Client: The target is a tail protein from a viral metagenome, possibly just one domain of it: MAISSVKAALAVDLAAITTANGYSTNTAKVYKVPKMLHEVDTTYMPAWSVFLINSPALFDNESGVGYELNYGVIAFNKVDVDEDESGDMEDILVLMFEDFVSKMKTGTTLKLDGVQEIRIRDFFPMLDVLKGQAYIPITIHYYGG

The starting design is a 65-residue minibinder: LPPFKYPIKVDLVEARLKKDPSKIYRALAFYPTPDGKDAYYTSMKTAKEFITDDVVSIKVLKNLN

Predicted starting complex, target first:
């Protein structure tokens, strides 16, 4: 099992956050490279970006290697101003975060050989009136031995 | 704005901008290099995006790595 499989599984799990799969969010796009709000076309929202920040080793010996894989996950969404039943931007991003928390518990990333734990560390919404993003730092404890 | 680069460090900061130094933005700072020169910022309340060249000063509140 390679560390590259962890990011791939994260992306698959994010793409599966859909209303067809029983979530509140209907994901339209997952970027496996860093993106910021100005780089995401609103026609592709709800969207996610996932990227590795760093991967400090916890141990590295003849029996194996343990890592803290620190990923950034960014959620992107928009408000349709024409809808009478408007959610505000914060509420919409909180729904994405709740769906993300649920998917991390039930998805394929946690089931990979070597993945010991997925820790969702925080939620930072950054809100404009019509669109926004939320930064979700996570840590995955990975033992490769 | 330039393309967002792979960050190696993320901080929660208070930033002041050259164009209006009296206003403080609570923001996330994303650093692609250890020296912080090419940092990318997004504000918590308004989703305003800015870069190191826009900033006159910052105060680091918390490291988020």
């Amino acid at each position: 099992m390679a560390i590259s499989s962890v990011k791939a599984a994260l992306a698959v799990d994010l793409a599966a956050i859909t209303t067809a799969n029983g979530y509140s969010t209907n994901t339209a796009k997952v970027y496996k490279v860093p993106k910021m709000l100005h780089e995401v076309d609103t026609t592709y929202m709800p969207a996610w970006s996932v990227f590795l920040i760093n991967s400090p080793a916890l141990f590295d010996n003849e029996s194996g290697v343990g890592y803290e894989l620190n990923y950034g996950v960014i959620a992107f969404n928009k408000v349709d101003v024409d809808e009478d039943e408007s959610g505000d931007m914060e509420d919409i991003l909180v729904l994405m975060f709740e769906d993300f928390v649920s998917k991390m518990k039930t998805g394929t990333t946690l089931k990979l050989d070597g993945v010991q734990e997925i820790r969702i560390r925080d939620f930072f919404p950054m809100l404009d009136v019509l669109k926004g993003q939320a930064y979700i730092p996570i840590t995955i404890h990975y033992y490769g031995g | 704005l330039p393309p967002f680069k792979y960050p190696i460090k993320v901080d929660l900061v208070e930033a002041r901008l050259k164009k209006d130094p009296s206003k403080i933005y609570r923001a996330l700072a994303f650093y692609p290099t250890p020296d912080g020169k090419d940092a990318y910022y997004t504000s918590m309340k308004t989703a305003k995006e800015f870069i190191t060249d826009d900033v006159v000063s910052i105060k680091v509140l918390k490291n988020l790595n």

How does it sit?

Consultant: The structures and outcomes here are all computational predictions of the interface, not measurements. The binder's sheet, including V10, L28, F30, T42 and A47, covers the target's M36, F124, M126, L127 and Y135. Its N-terminal loop lays F4, Y6 and P7 against the target's P34 and F51. Binder Y40 and E49 hydrogen-bond to target H38, and the C-terminal backbone bonds to target R121.

Client: What do I to M at position 8, F to H at 30, A to F at 47 and E to S at 49 together do to affinity?

Consultant: They reduce predicted affinity sharply, leaving no reliable bound structure. Binder F30 covers target M36 and Y135, A47 fits against M126 and L127, and E49 bonds to H38, while I8 only grazes I53 and N54. Added polarity, crowding or lost bonds could each be responsible.

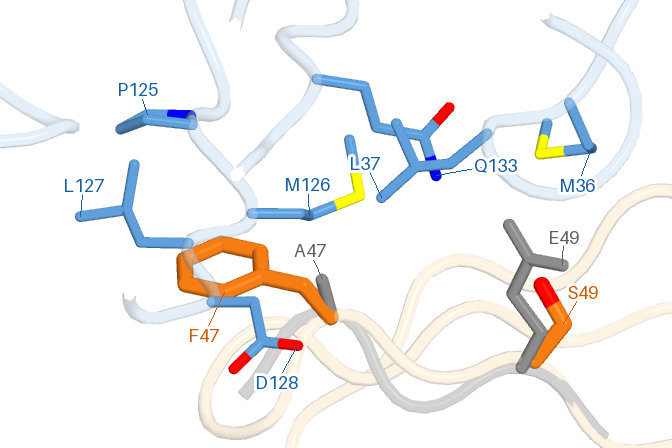
Edits A to F at 47 and E to S at 49, overlaid on the baseline pose near target M36, M126 and L127, with old side chains gray, new ones orange and target residues blue. Dashes in these pictures mark polar contacts in a single prediction; the text goes by what most predictions agree on, which may be fewer bonds.

Client: In which direction does S to D at position 43 push binding?

Consultant: Steeply downward in the prediction, with no dependable pose. The serine merely brushes target M126, so lost contacts explain little. Aspartate may suit the binder's strand poorly.

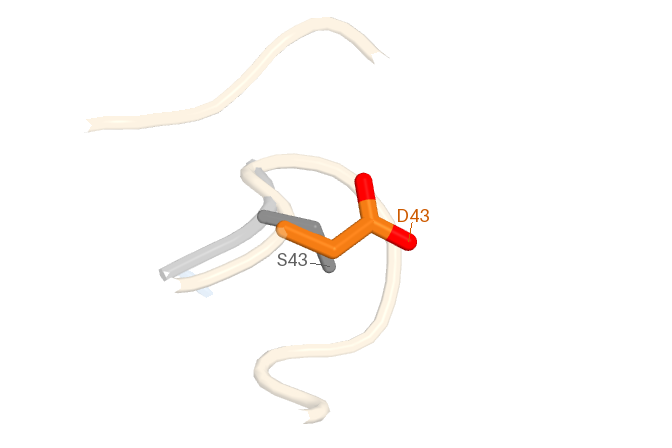
S to D at 43, with no target residue near enough to draw.

Client: True or false: P to Q at position 7 makes a weaker binder.

Consultant: True, it is predicted to be far weaker, and its placement becomes uncertain. The proline rests on target F51. Glutamine is polar and flexible, so it probably sacrifices both a nonpolar contact and loop stiffness.

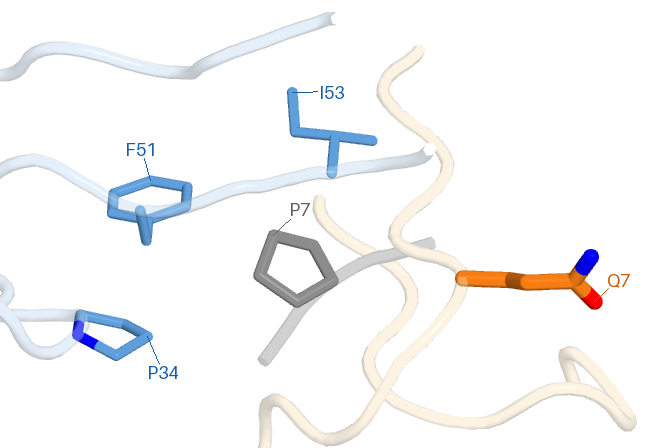
P to Q at 7, overlaid on the baseline pose beside target P34, F51 and I53.

Client: Is V to W at position 10 a gain, a loss or neutral?

Consultant: A predicted loss. Tryptophan keeps valine's contact with target Y135 and adds I53, but the binder's N-terminal loop rearranges: Y6 gains target L52 while F4 leaves F51. The large ring may disturb the neighboring fit.

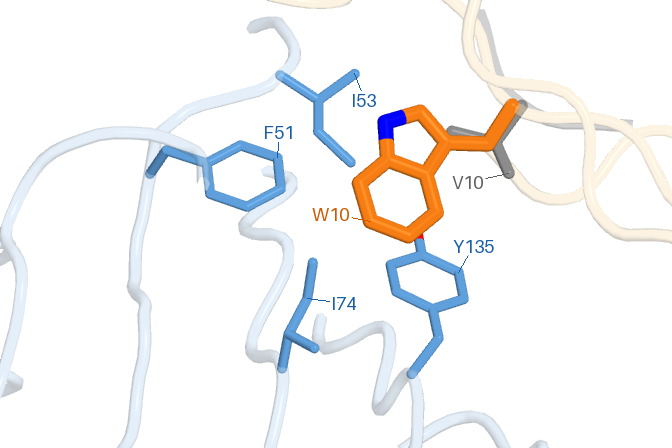
V to W at 10, with target F51, I53, I74 and Y135.

Client: Does T to A at position 46 make a better or a worse binder?

Consultant: A worse one, by prediction. Threonine only skims target L127 and D128. With alanine, the backbone at binder positions 46 and 47 bonds to L127, while E49 loses its bond to target H38's backbone. These contacts do not clearly explain the decline.

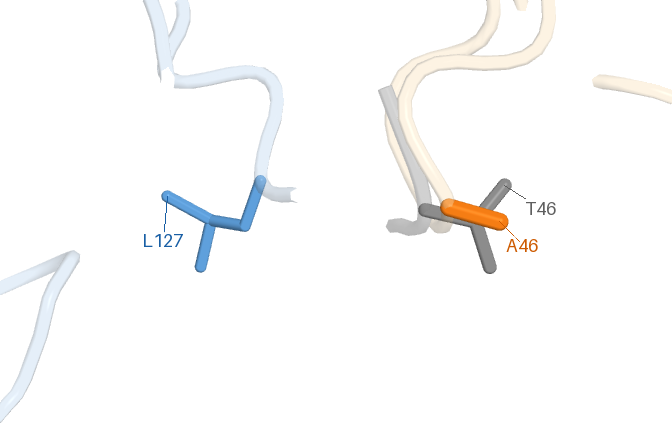
T to A at 46, beside target L127.

Client: With M to R at position 44, how would the binder fare against the baseline?

Consultant: Likely worse. Arginine keeps methionine's contacts with target F124 and L127 and adds a hydrogen bond to P125's backbone. However, binder F4 loses target F51, and L64 loses R121. Placing a charge beside nonpolar F124 may also be costly.

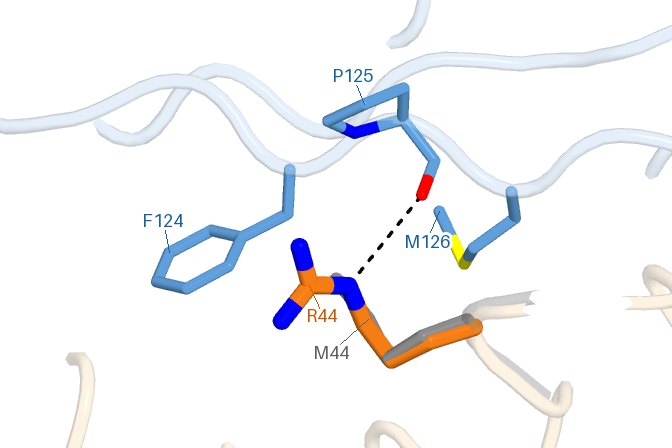
M to R at 44, with target F124, P125 and M126.

Client: What does N to Q at position 65 do to affinity?

Consultant: It raises predicted affinity, and this design becomes the baseline. Asparagine offers only a backbone bond to target R121. Glutamine, one carbon longer, settles against I53, Y135 and P137. Its side chain bonds to Y135 and Y71's backbone, and its own backbone bonds to N54. Binder P7 and V10 also gain target I53. This anchoring seems to outweigh the lost backbone bonds to R121 and L127.

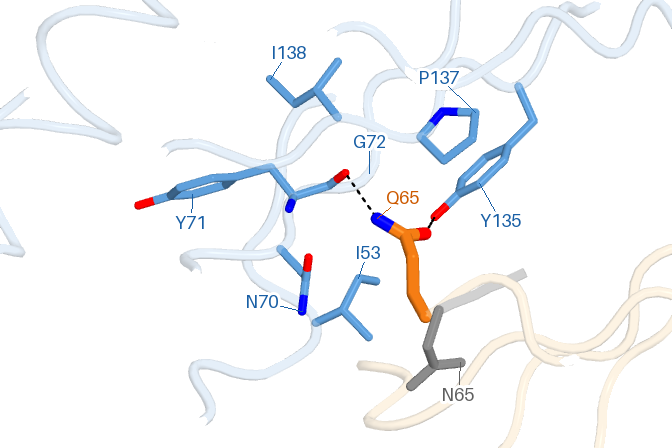
N to Q at 65, among target I53, Y71, Y135 and P137.

Client: Which way do P to K at position 3, F to M at 4, L to D at 17 and E to W at 49 push binding?

Consultant: Upward, as modelled, so all four enter the baseline. Binder W49 gives up glutamate's bond to target H38, but lies against M36 and Q133 and bonds to Q133, as suits a broad ring with a hydrogen-bond donor. M4 keeps target P34 and M36 while releasing K35 and E39. K3 hardly reaches the target, and D17 makes no lasting contact. Binder K62 also gains a salt bridge to target D122. No single edit can take the credit.

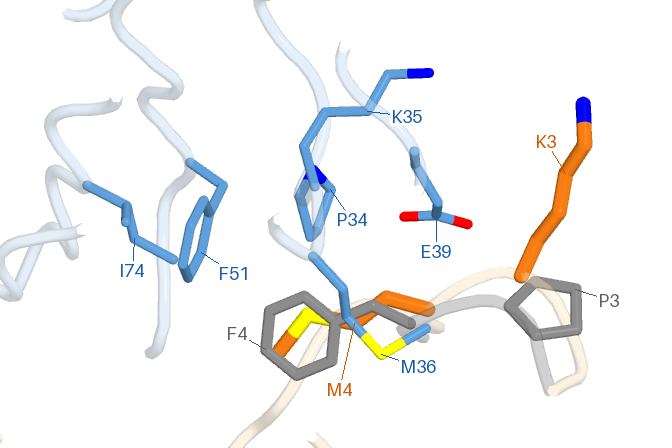
F to M at 4 and P to K at 3, near target P34, K35, M36 and E39.

Client: True or false: Y to N at position 6 weakens binding.

Consultant: False; predicted binding barely shifts, and the baseline keeps tyrosine. Asparagine retains target P34 but loses V33 and F51. Gains elsewhere, such as binder P7 meeting target I53, may compensate.

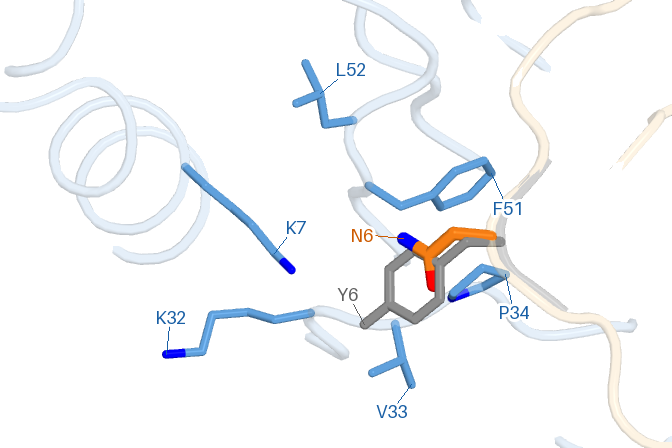
Y to N at 6, with target V33, P34 and F51.

Client: How would you label S to D at position 43 on this baseline: gain, loss or neutral?

Consultant: A large predicted loss. Like serine, aspartate only grazes target M126, but binder L28 loses target F124, and A47 loses L127 and Q133. Together with the earlier result, this suggests that aspartate here unsettles the sheet's fit.

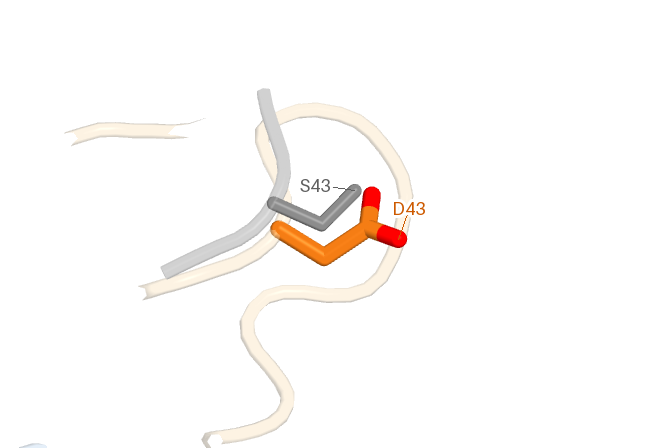
S to D at 43, with no target residue within drawing range.

Client: Is the binder better or worse with L to K at position 64?

Consultant: Much worse in the prediction, with no trustworthy pose. Leucine nestles against target F124 and Y135, and those aromatic rings probably favor a nonpolar neighbor over a charged one.

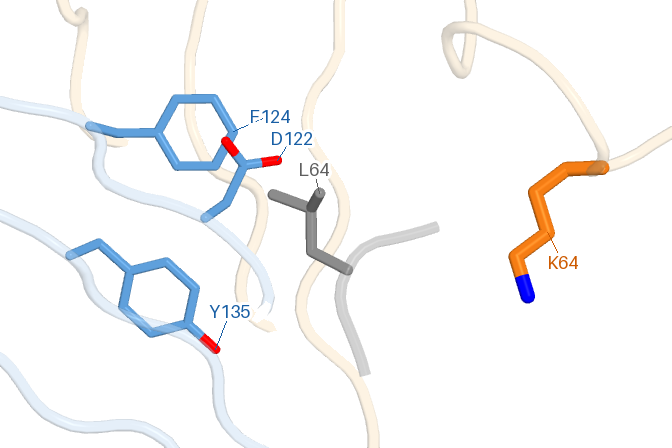
L to K at 64, overlaid on the baseline pose near target D122, F124 and Y135.

Client: Were it to carry Y to F at position 6, K to Y at 9, T to A at 42 and K to A at 45, how would it compare?

Consultant: Likely far worse than the baseline, with no convincing complex. Binder Y6 covers target V33, P34 and F51, while K9 and K45 only brush I53 and L127. Alanine at 42 cannot make threonine's hydrogen bond to target Q133, a plausible cause, though the edits cannot be separated.

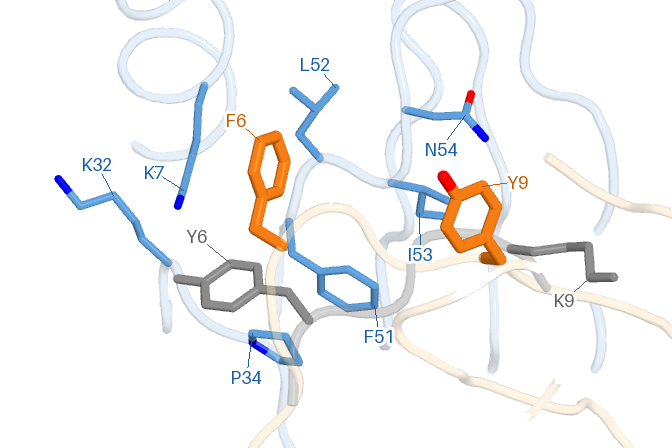
Y to F at 6 and K to Y at 9, overlaid on the baseline pose near target P34, F51 and I53.

Client: What happens to affinity with Y to W at position 40, K to M at 45, W to F at 49 and K to N at 62?

Consultant: Predicted affinity falls. Binder position 40 loses target M36, position 45 loses its faint touch on L127, and position 62 loses the D122 salt bridge. F49 keeps M36 but lacks a donor for Q133, which also loses binder T42 and A47. Stripping Q133 of partners may contribute.

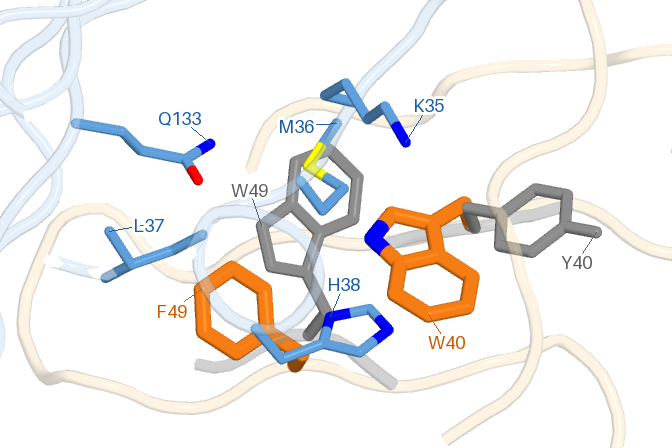
W to F at 49 and Y to W at 40, with target M36, H38 and Q133.

Client: In which direction does P to Q at position 32 move binding?

Consultant: Upward, by prediction, making this the baseline. Neither residue holds a contact with the target, so the effect is presumably indirect, perhaps through a more flexible loop. Binder Y6 gains a bond to target K7 and L1 reaches M36, though L64 loses Y135 and K3 approaches the like-charged K35. The contacts leave the cause unclear.

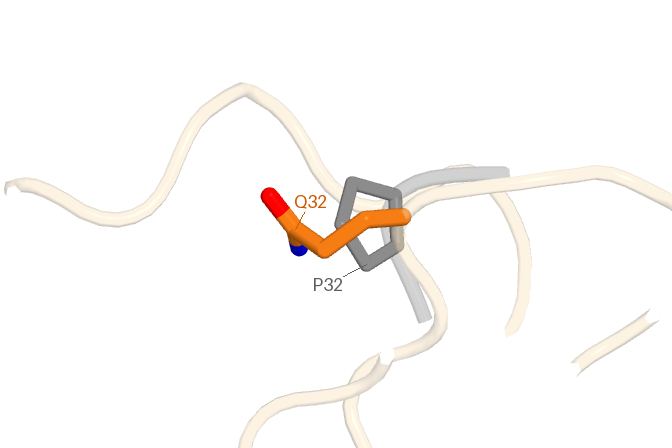
P to Q at 32, with no target residue close enough to show.

Client: True or false: M to F at position 4 makes a weaker binder.

Consultant: True, it is computed to be weaker. Methionine touches target M36, whereas phenylalanine also reaches P34 and K35, so more contact does not mean a better prediction. The flexible methionine may simply fit more easily.

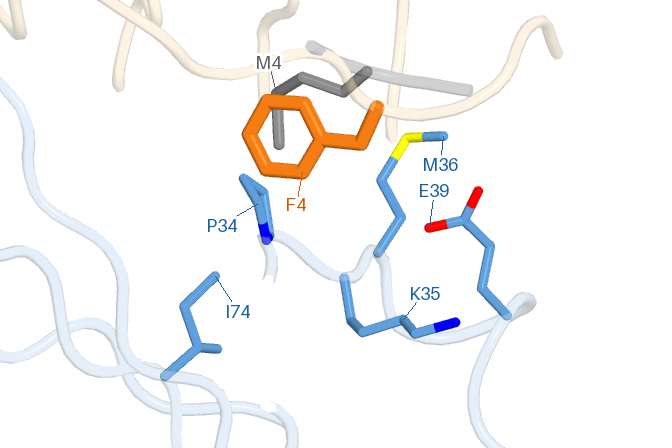
M to F at 4, beside target P34, K35 and M36.

Client: Gain, loss or neutral: R to M at position 26, F to I at 30, Y to W at 40 and A to K at 47?

Consultant: A large predicted loss, without a credible pose. Binder R26 has no regular target partner, but F30 meets target Y135, Y40 meets M36, and A47 tucks against M126, L127 and Q133. Lysine may crowd that spot, as phenylalanine may have earlier, but neither edit appears alone.

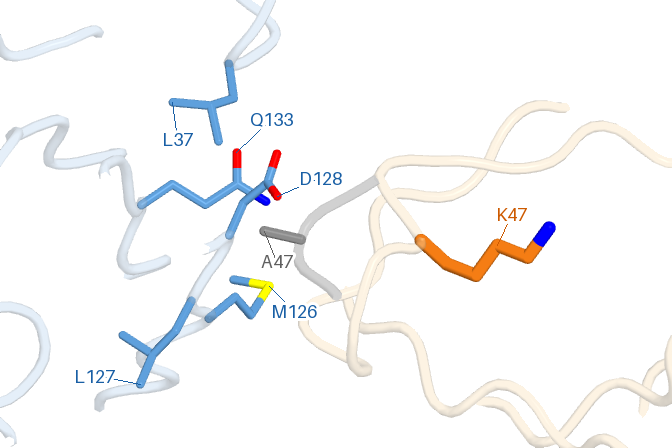
A to K at 47, overlaid on the baseline pose by target M126, L127, D128 and Q133.

Client: Which design comes out best?

Consultant: The one carrying P to K at 3, F to M at 4, L to D at 17, P to Q at 32, E to W at 49 and N to Q at 65. Its interface is modelled with confidence, and it is predicted to bind far better than the start: LPKMKYPIKVDLVEARDKKDPSKIYRALAFYQTPDGKDAYYTSMKTAKWFITDDVVSIKVLKNLQ

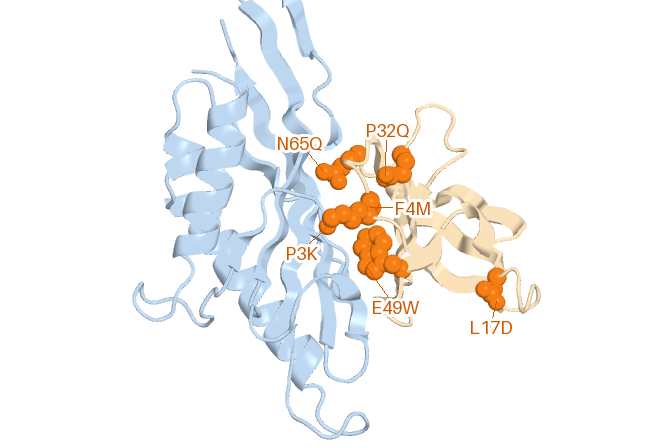
The final complex, with the target pale blue, the binder pale orange and side chains that differ from the start as orange spheres.

Client: So what does this target want from a binder?

Consultant: The predictions favor nonpolar cover for the target's M36, F51, I53, F124, M126 and Y135, with hydrogen bonds alongside. On the binder, single edits support proline at 7, compact valine at 10, methionine at 4 and 44, threonine at 46, leucine at 64 and glutamine at 32. They also favor glutamine at 65, reaching the target's Y71 and Y135. L28 and F30 cover the nonpolar patch too. Evidence from combined edits suggests keeping F30 and Y40 aromatic as they are, A47 small, and T42 and W49 bonded to target Q133. Position 6 tolerates asparagine.

The predictions disfavor aspartate at 43, positive charge at 44 or 64, glutamine at 7, and larger rings at 4 or 10, even where an edit adds contacts.